Designing a minibinder for a Sphingobium STAS/SEC14 domain-containing protein

Target, the STAS/SEC14 domain-containing protein from Sphingobium: MLLAEVRVAYDSDAAIVRCSLKGLLTPEVVEKYERSLQQEVALARQKSPRVRMLFDSGEGLVQPAEIVKRLREVGDRVRRPGDRLAVVAGSALLKMQAERTTDAQNDEQVFRSVADAEAWLKS

Starting binder: MKPSPKLLKLFDRVKAALADPSVPIEEGYAMTVNFIREAEKEVQKVLAIAPKSPPAKRARKKRLDMVIKITDLILKAFQAQQARQAAKGKGN

Co-folded model of the target and the binder:
């Protein structure tokens, strides 16, 4: 029944905006995600001008290329210079897809684990 | 340079099933996830073997790029199935 979901929450203890997804996303779900992300990033900015974001691909499923592009566009609209984005890709295939769409010069990196991603975000 | 024969056969089967209007969306989703899992296994196996030369490294890259491409084609086929089902529900 429920095929897709994105959860967004600012983790005040870690000072990280955490995003996690389930299933294969649709444009409608991505639009919902953008609204939630805007709200949680706004909360994070009350605590720090530099926002740390962790996008966990949770189920390890690759997404359609169009959806990845939409997710990228959402991130670009929300981020400011100095923000960091860590993408967690649970499989080698997903990591390769994610790396083809990330920009290391724009404080974005792809990791295979949440632990490595968090360490990078806090470094 | 090419994905394995096993994966290519699965690609053909899943693509055909996703285009078939008699296949329910739940089955299409399961077949899509299964294809992704098999593609993941192939990528993992390919990456476990270090290429011995620059030509071998290039060949591995081309193979992996093709696995990514056919996975995206399956995902697009599933999106098309979803769109057809949504249109049926609204076209009444």
């Amino acid at each position: 029944m429920l095929l897709a979901e994105v959860r967004v929450a600012y983790d005040s203890d870690a000072a990280i905006v955490r995003c996690s997804l389930k299933g294969l996303l649709t444009p409608e779900v991505v639009e919902k995600y953008e609204r939630s992300l805007q709200q949680e990033v706004a909360l994070a900015r009350q605590k720090s001008p530099r926002v740390r974001m962790l996008f966990d691909s949770g189920e390890g499923l690759v997404q359609p290329a169009e959806i990845v592009k939409r997710l990228r566009e959402v991130g670009d609209r929300v981020r400011r210079p100095g923000d960091r984005l860590a993408v967690v890709a649970g499989s080698a295939l997903l990591k390769m897809q994610a790396e083809r769409t990330t920009d290391a010069q724009n404080d974005e990196q792809v990791f295979r684990s949440v632990a490595d991603a968090e360490a990078w975000l806090k470094s | 340079m090419k994905p394995s024969p096993k994966l290519l056969k699965l690609f053909d089967r899943v693509k055909a099933a996703l285009a078939d209007p008699s296949v329910p969306i739940e089955e299409g989703y399961a077949m899509t996830v299964n294809f992704i899992r098999e593609a993941e296994k192939e990528v993992q196996k390919v990456l476990a073997i270090a290429p011995k030369s620059p030509p071998a490294k290039r060949a591995r890259k081309k193979r992996l790029d093709m696995v990514i491409k056919i996975t995206d084609l399956i995902l697009k086929a599933f999106q098309a199935q979803q769109a057809r089902q949504a249109a049926k529900g609204k076209g009444n």

Every structure and binding outcome here is computed, and none has been measured.

Problem. The starting binder is the first template, the design to beat. Its Y29, on helix 2, rests against target L24. Would the Y29F variant be predicted to bind less well?

Solution. Yes, less well. F29 contacts target M1 and L61 instead. Removing the hydroxyl may let the ring settle less favorably.

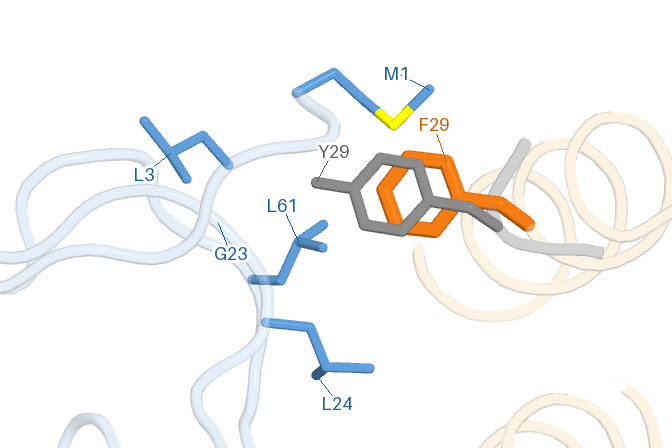
Y29F near target M1, L24 and L61, with the old side chain gray, the new one orange and target residues blue. Throughout, dashed lines are the polar contacts of just the one model drawn; only those that persist from model to model count as bonds in the text.

Problem. Binder K52, in a loop, has no lasting target contact, while F78, on helix 3, touches target L24. Is predicted binding gained or reduced with K52N/F78Y?

Solution. Gained, by a wide margin, and this variant becomes the template. The binder repositions, with Y78 against target M1 and T26 and Y29 against target L61. N52 stays uninvolved. Tyrosine may suit the partly polar surroundings of T26, but the mutations' effects cannot be separated.

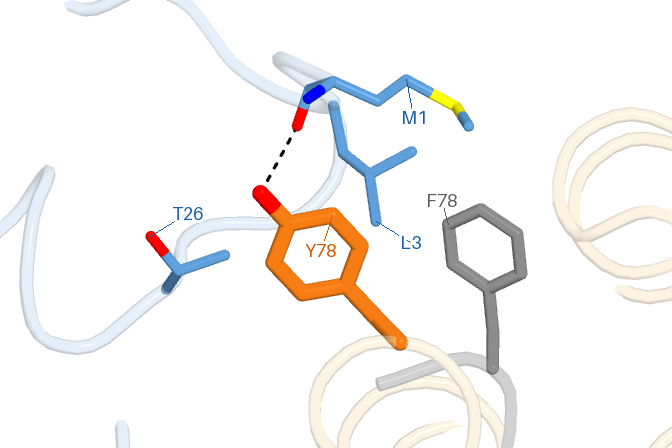
F78Y beside target M1, L3 and T26, with the old binder overlaid on the new pose.

Problem. Binder Y29 now touches target L61, and Q44, on helix 2, grazes target A92. Does Y29Q/Q44Y give the target a stronger predicted partner?

Solution. No, a far weaker one. Q29 keeps L61 and hydrogen-bonds to the target V62 backbone, Y44 finds no stable contact, and binder I25 and E26 leave target M1. Losing the ring may be costly, though either mutation could be responsible.

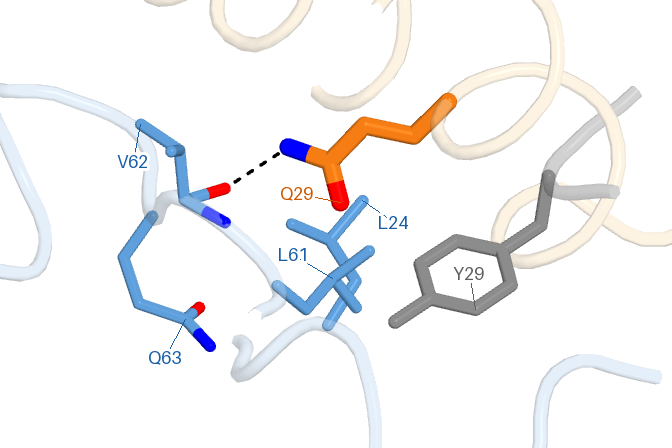
Y29Q near target L61 and V62, with the old binder overlaid.

Problem. Binder E40, on helix 2, lies against target S91, A92 and L93 and hydrogen-bonds to the backbone of the last two. Would E40D be expected to bind less well than the template?

Solution. No, about as well, so the template stays. The shorter D40 touches only L93 and lacks those hydrogen bonds. They may be dispensable, or offset by new contacts such as binder L75 with target P27.

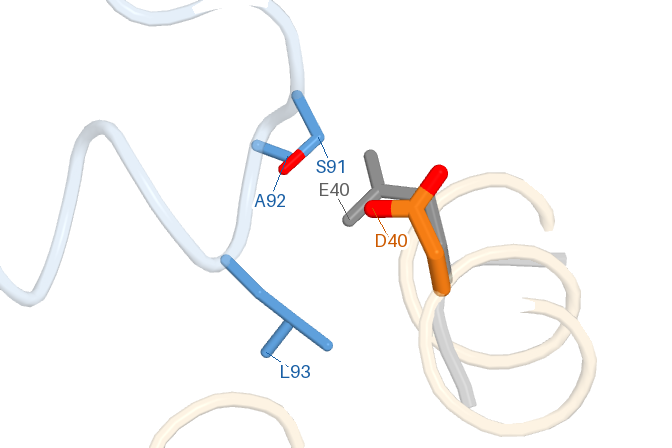
E40D beside target S91, A92 and L93.

Problem. Binder T71, on helix 3, sits against target P64. Does T71N raise or lower modelled binding?

Solution. It lowers it sharply. N71 keeps P64, reaches target L24 and hydrogen-bonds to the target V62 backbone, while binder V33 loses target L61. Burying an amide among nonpolar groups may cost more than the bond repays.

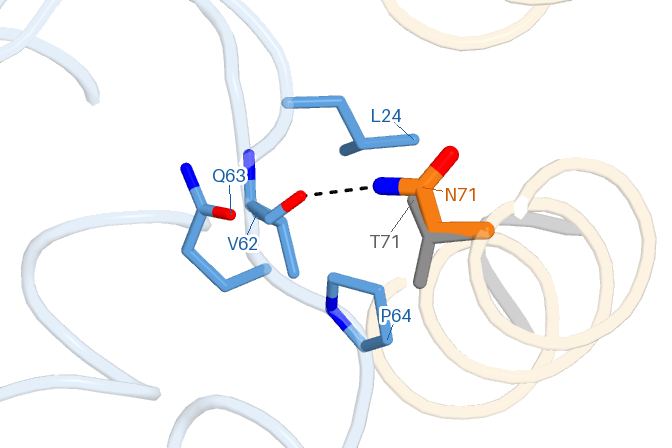
T71N among target L24, V62, Q63 and P64.

Problem. Binder Y29 contacts target L61, and Y78 contacts target M1 and T26. Is Y29S/Y78F predicted to be a stronger partner than the template?

Solution. No, a much weaker one. The pose changes, with both new residues meeting target L2 and F78 also meeting L24. Serine probably cannot fill the ring's space, but the missing hydroxyl at 78 could also contribute.

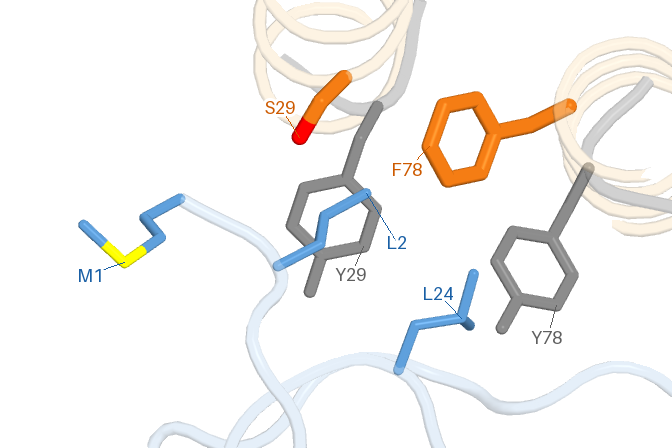
Y29S/Y78F near target M1, L2 and L24, with the old binder overlaid.

Problem. T71I replaces the binder threonine next to target P64 with a larger, nonpolar residue. Would predicted binding be weaker?

Solution. Yes, far weaker. The binder moves, I71 meets target L93 instead, and binder E40 loses its hydrogen bond to target A92. Since asparagine also fares poorly, the site may need threonine's combination of small size and a hydroxyl.

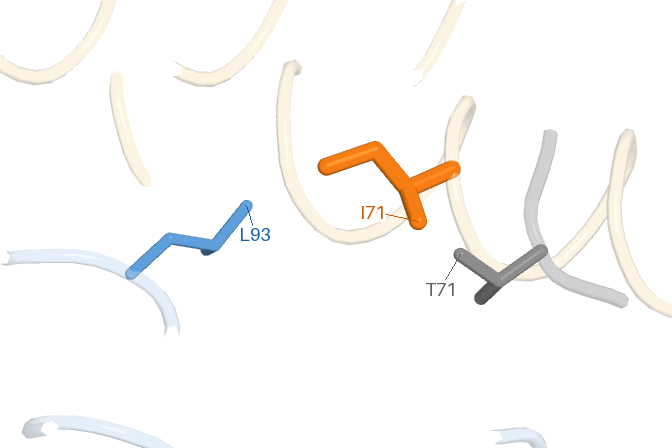
T71I near target L93, with the old binder overlaid.

Problem. Binder Y78 leans on target M1 and T26. Is computed binding gained or reduced with Y78V?

Solution. Greatly reduced. The binder settles differently, and V78 only brushes target L24. Valine is probably too short to stand in for the ring.

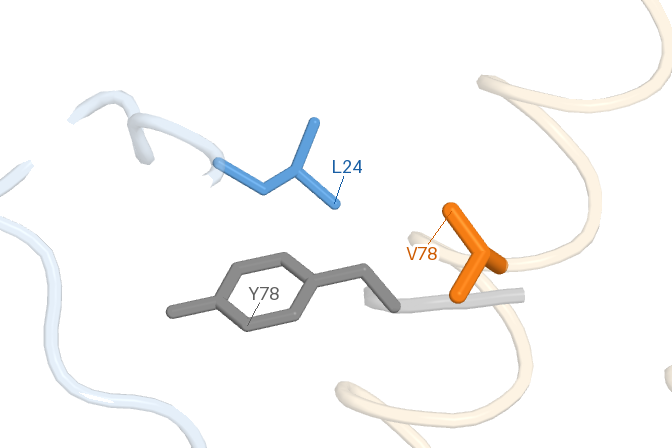
Y78V near target L24, with the old binder overlaid.

Problem. Y29W enlarges the binder ring that touches target L61. Should the models make this a stronger partner?

Solution. No, a far weaker one. W29 reaches both target L24 and L61, but the pose moves and binder I25 and E26 lose target M1. With phenylalanine also unfavorable, aromatic character alone seems insufficient, and tyrosine's particular shape and polarity may matter.

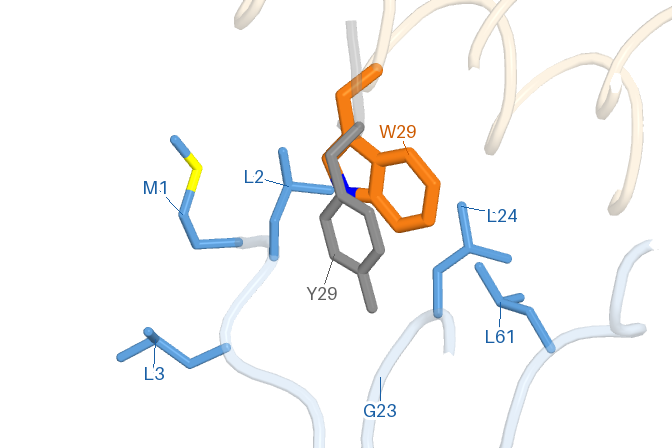
Y29W among target M1, L3, L24 and L61.

Problem. Binder D65, on helix 3, forms a salt bridge with target R100. Would D65G be expected to bind less well?

Solution. Yes, much less well. G65 makes only marginal contact with R100, and the binder reorients. Losing the charge pair is a likely cause, and glycine may also loosen the helix.

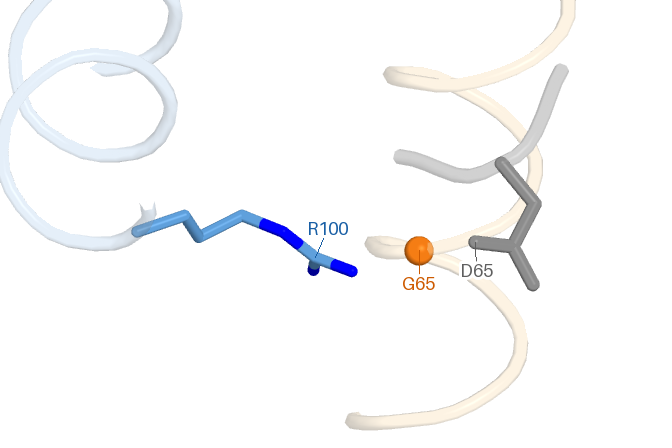
D65G near target R100, with the old binder overlaid.

Problem. E40R reverses the binder's charge beside target S91, A92 and L93. Is predicted binding gained or reduced?

Solution. Reduced, and substantially. R40 still touches S91 but hydrogen-bonds to the backbone of target E59 and G60. Because aspartate is tolerated, the trouble is probably arginine's positive charge or bulk. Backbone NH groups near the start of a helix, as here on the target, generally welcome acids.

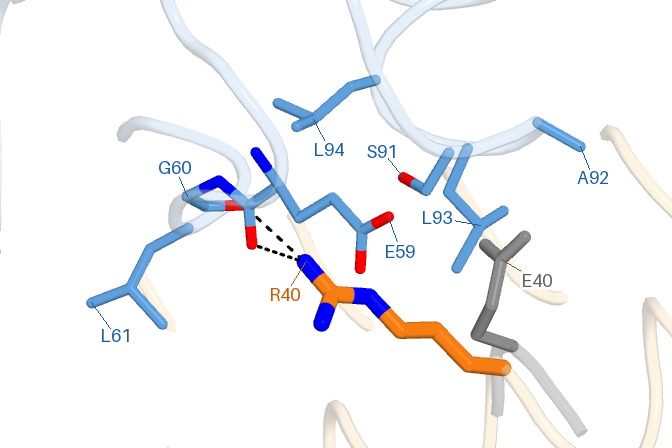
E40R near target E59, G60, S91, A92 and L93.

Problem. On helix 3, binder V67 touches target V62 and T71 touches target P64. Does V67I/T71V make a stronger modelled partner?

Solution. No, a much weaker one. In the altered pose, binder I67 has no consistent contact and V71 just skims target V62 and L93. Valine resembles threonine in shape, hinting that the hydroxyl matters, although V67I could share the blame.

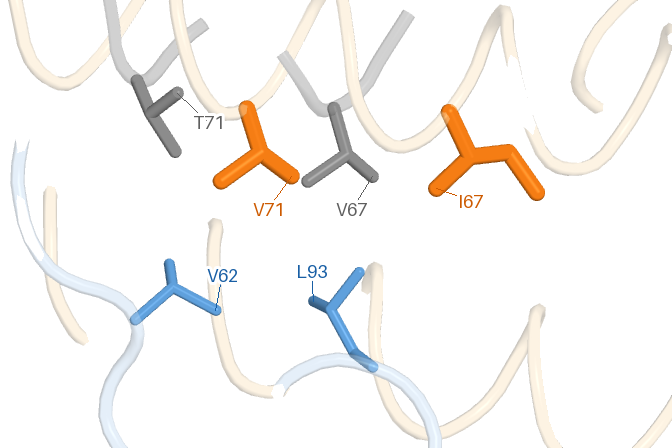
V67I/T71V near target V62 and L93, with the old binder overlaid.

Problem. Binder K61, on helix 3, lies close to target R100, which is also positive. Would K61N be predicted to bind less well?

Solution. No, it would bind better, and it becomes the template, joining K52N/F78Y. N61 hydrogen-bonds to R100. The likely benefit is exchanging repulsion for a neutral polar partner.

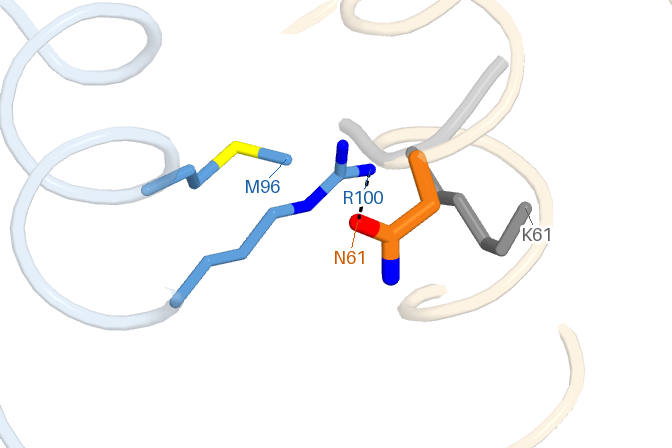
K61N near target M96 and R100.

Problem. On helix 3, binder R60 touches target M96, while D72 touches target P64 and hydrogen-bonds to the target A65 backbone. Is computed binding gained or reduced with R60M/D72N?

Solution. Neither; it is essentially unchanged, and the template stays. M60 keeps M96, and N72 keeps the hydrogen bond though not the P64 contact. Both replacements apparently cover the main roles of the originals.

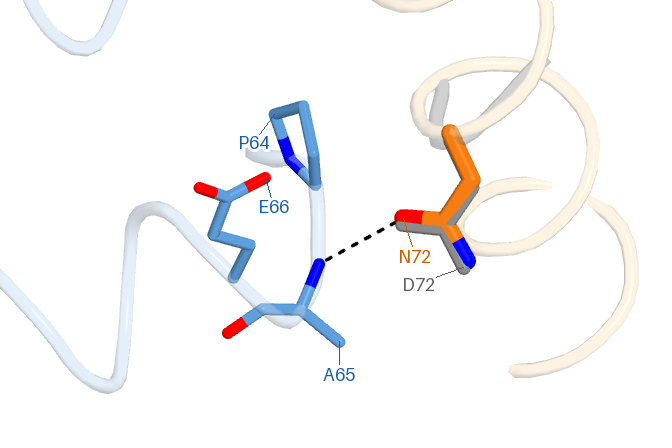
D72N, from the R60M/D72N variant, near target P64, A65 and E66.

Problem. D72N alone removes the binder's charge beside target P64 and A65. Does it give the target a stronger predicted partner?

Solution. No, an equivalent one. N72 retains both the P64 contact and the A65 backbone bond, suggesting that hydrogen bonding matters more here than charge.

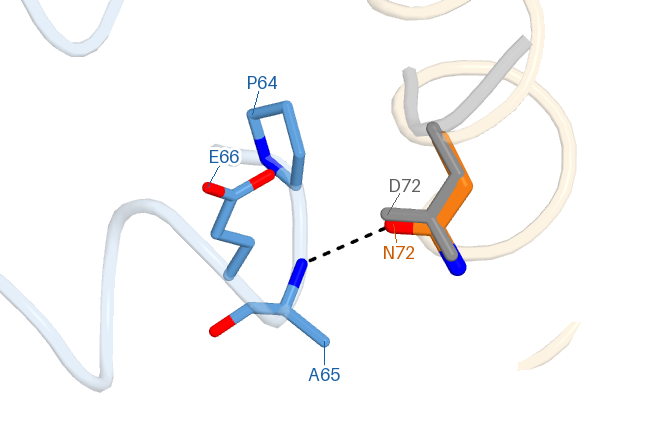
D72N beside target P64, A65 and E66.

Problem. Binder I74, on helix 3, rests on target L24. Would I74F be expected to bind less well than the template?

Solution. No, about as well. F74 keeps L24 and adds target L3, but binder Y29 and V33 lose target L61. The gains and losses may cancel.

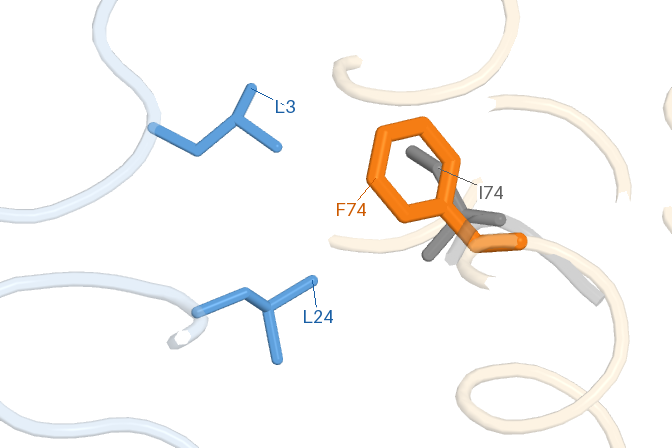
I74F beside target L3 and L24.

Problem. Binder A39, on helix 2, lightly touches target L93. Does A39T raise or lower modelled binding?

Solution. Neither; it stays about level. T39 sits more firmly against L93, which binder V67 now also reaches. The contacts do not explain why this brings no benefit.

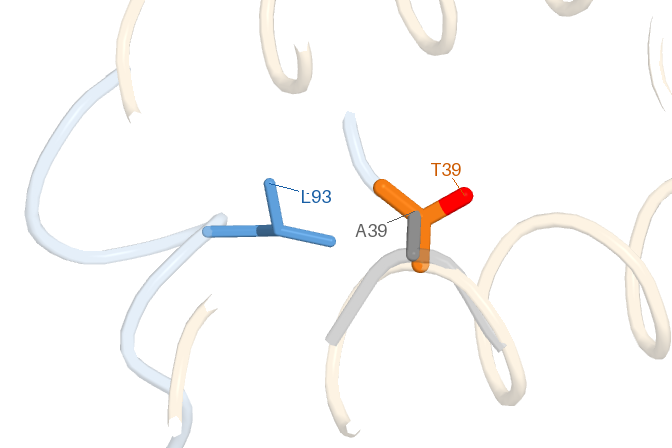
A39T beside target L93.

Problem. Binder E40 engages target S91, A92 and L93, and R60 touches target M96. Is E40D/R60M a stronger predicted partner?

Solution. No, a comparable one. D40 only grazes those target residues, M60 keeps M96, and binder T71 gains a hydrogen bond to the target Q63 backbone. A shorter acid again appears acceptable.

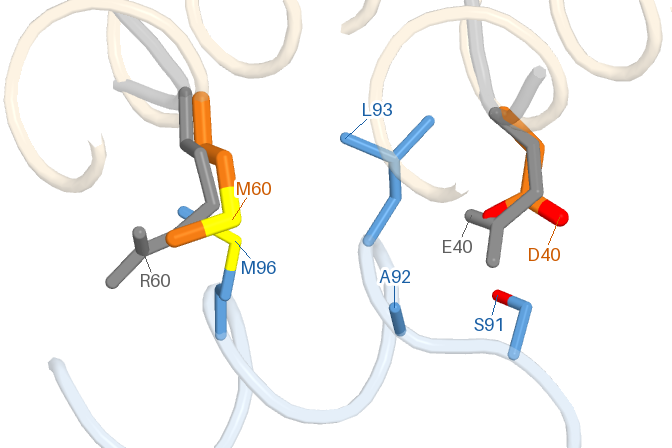
E40D/R60M near target S91, A92, L93 and M96.

The best design overall carries K52N/K61N/F78Y. It is predicted to bind far better than the starting binder, with a confidently modelled interface.

Final binder: MKPSPKLLKLFDRVKAALADPSVPIEEGYAMTVNFIREAEKEVQKVLAIAPNSPPAKRARNKRLDMVIKITDLILKAYQAQQARQAAKGKGN

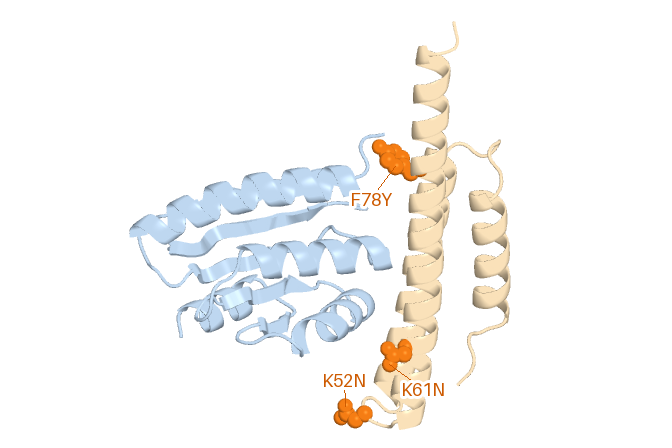
The final complex, with the target pale blue, the binder pale orange and side chains that differ from the start as orange spheres.

Against this target, the predictions favor a largely nonpolar face on binder helices 2 and 3. Binder Y29, V33 and I36 cover target L61, binder V43, L64 and V67 meet target L93 or V62, and binder I74 and L75 meet target L24 and P64, respectively. The preferred residues are tyrosine at binder 29, tyrosine at 78 beside target T26, and threonine at 71 beside target P64.

At the polar sites, the models favor an acid at binder 40 near target S91 to L93, and aspartate or asparagine at 72 for the target A65 backbone. Target R100 is best served by binder D65 together with a neutral N61. Binder positions 39, 60 and 74 tolerate the replacements tried, without evident gain.

The predictions argue against positive residues at binder 40 and 61, glycine at 65, valine at 78, and replacing Y29 or T71. They also caution against trusting a new hydrogen bond by itself, since several variants gain one and are still predicted to bind far less well.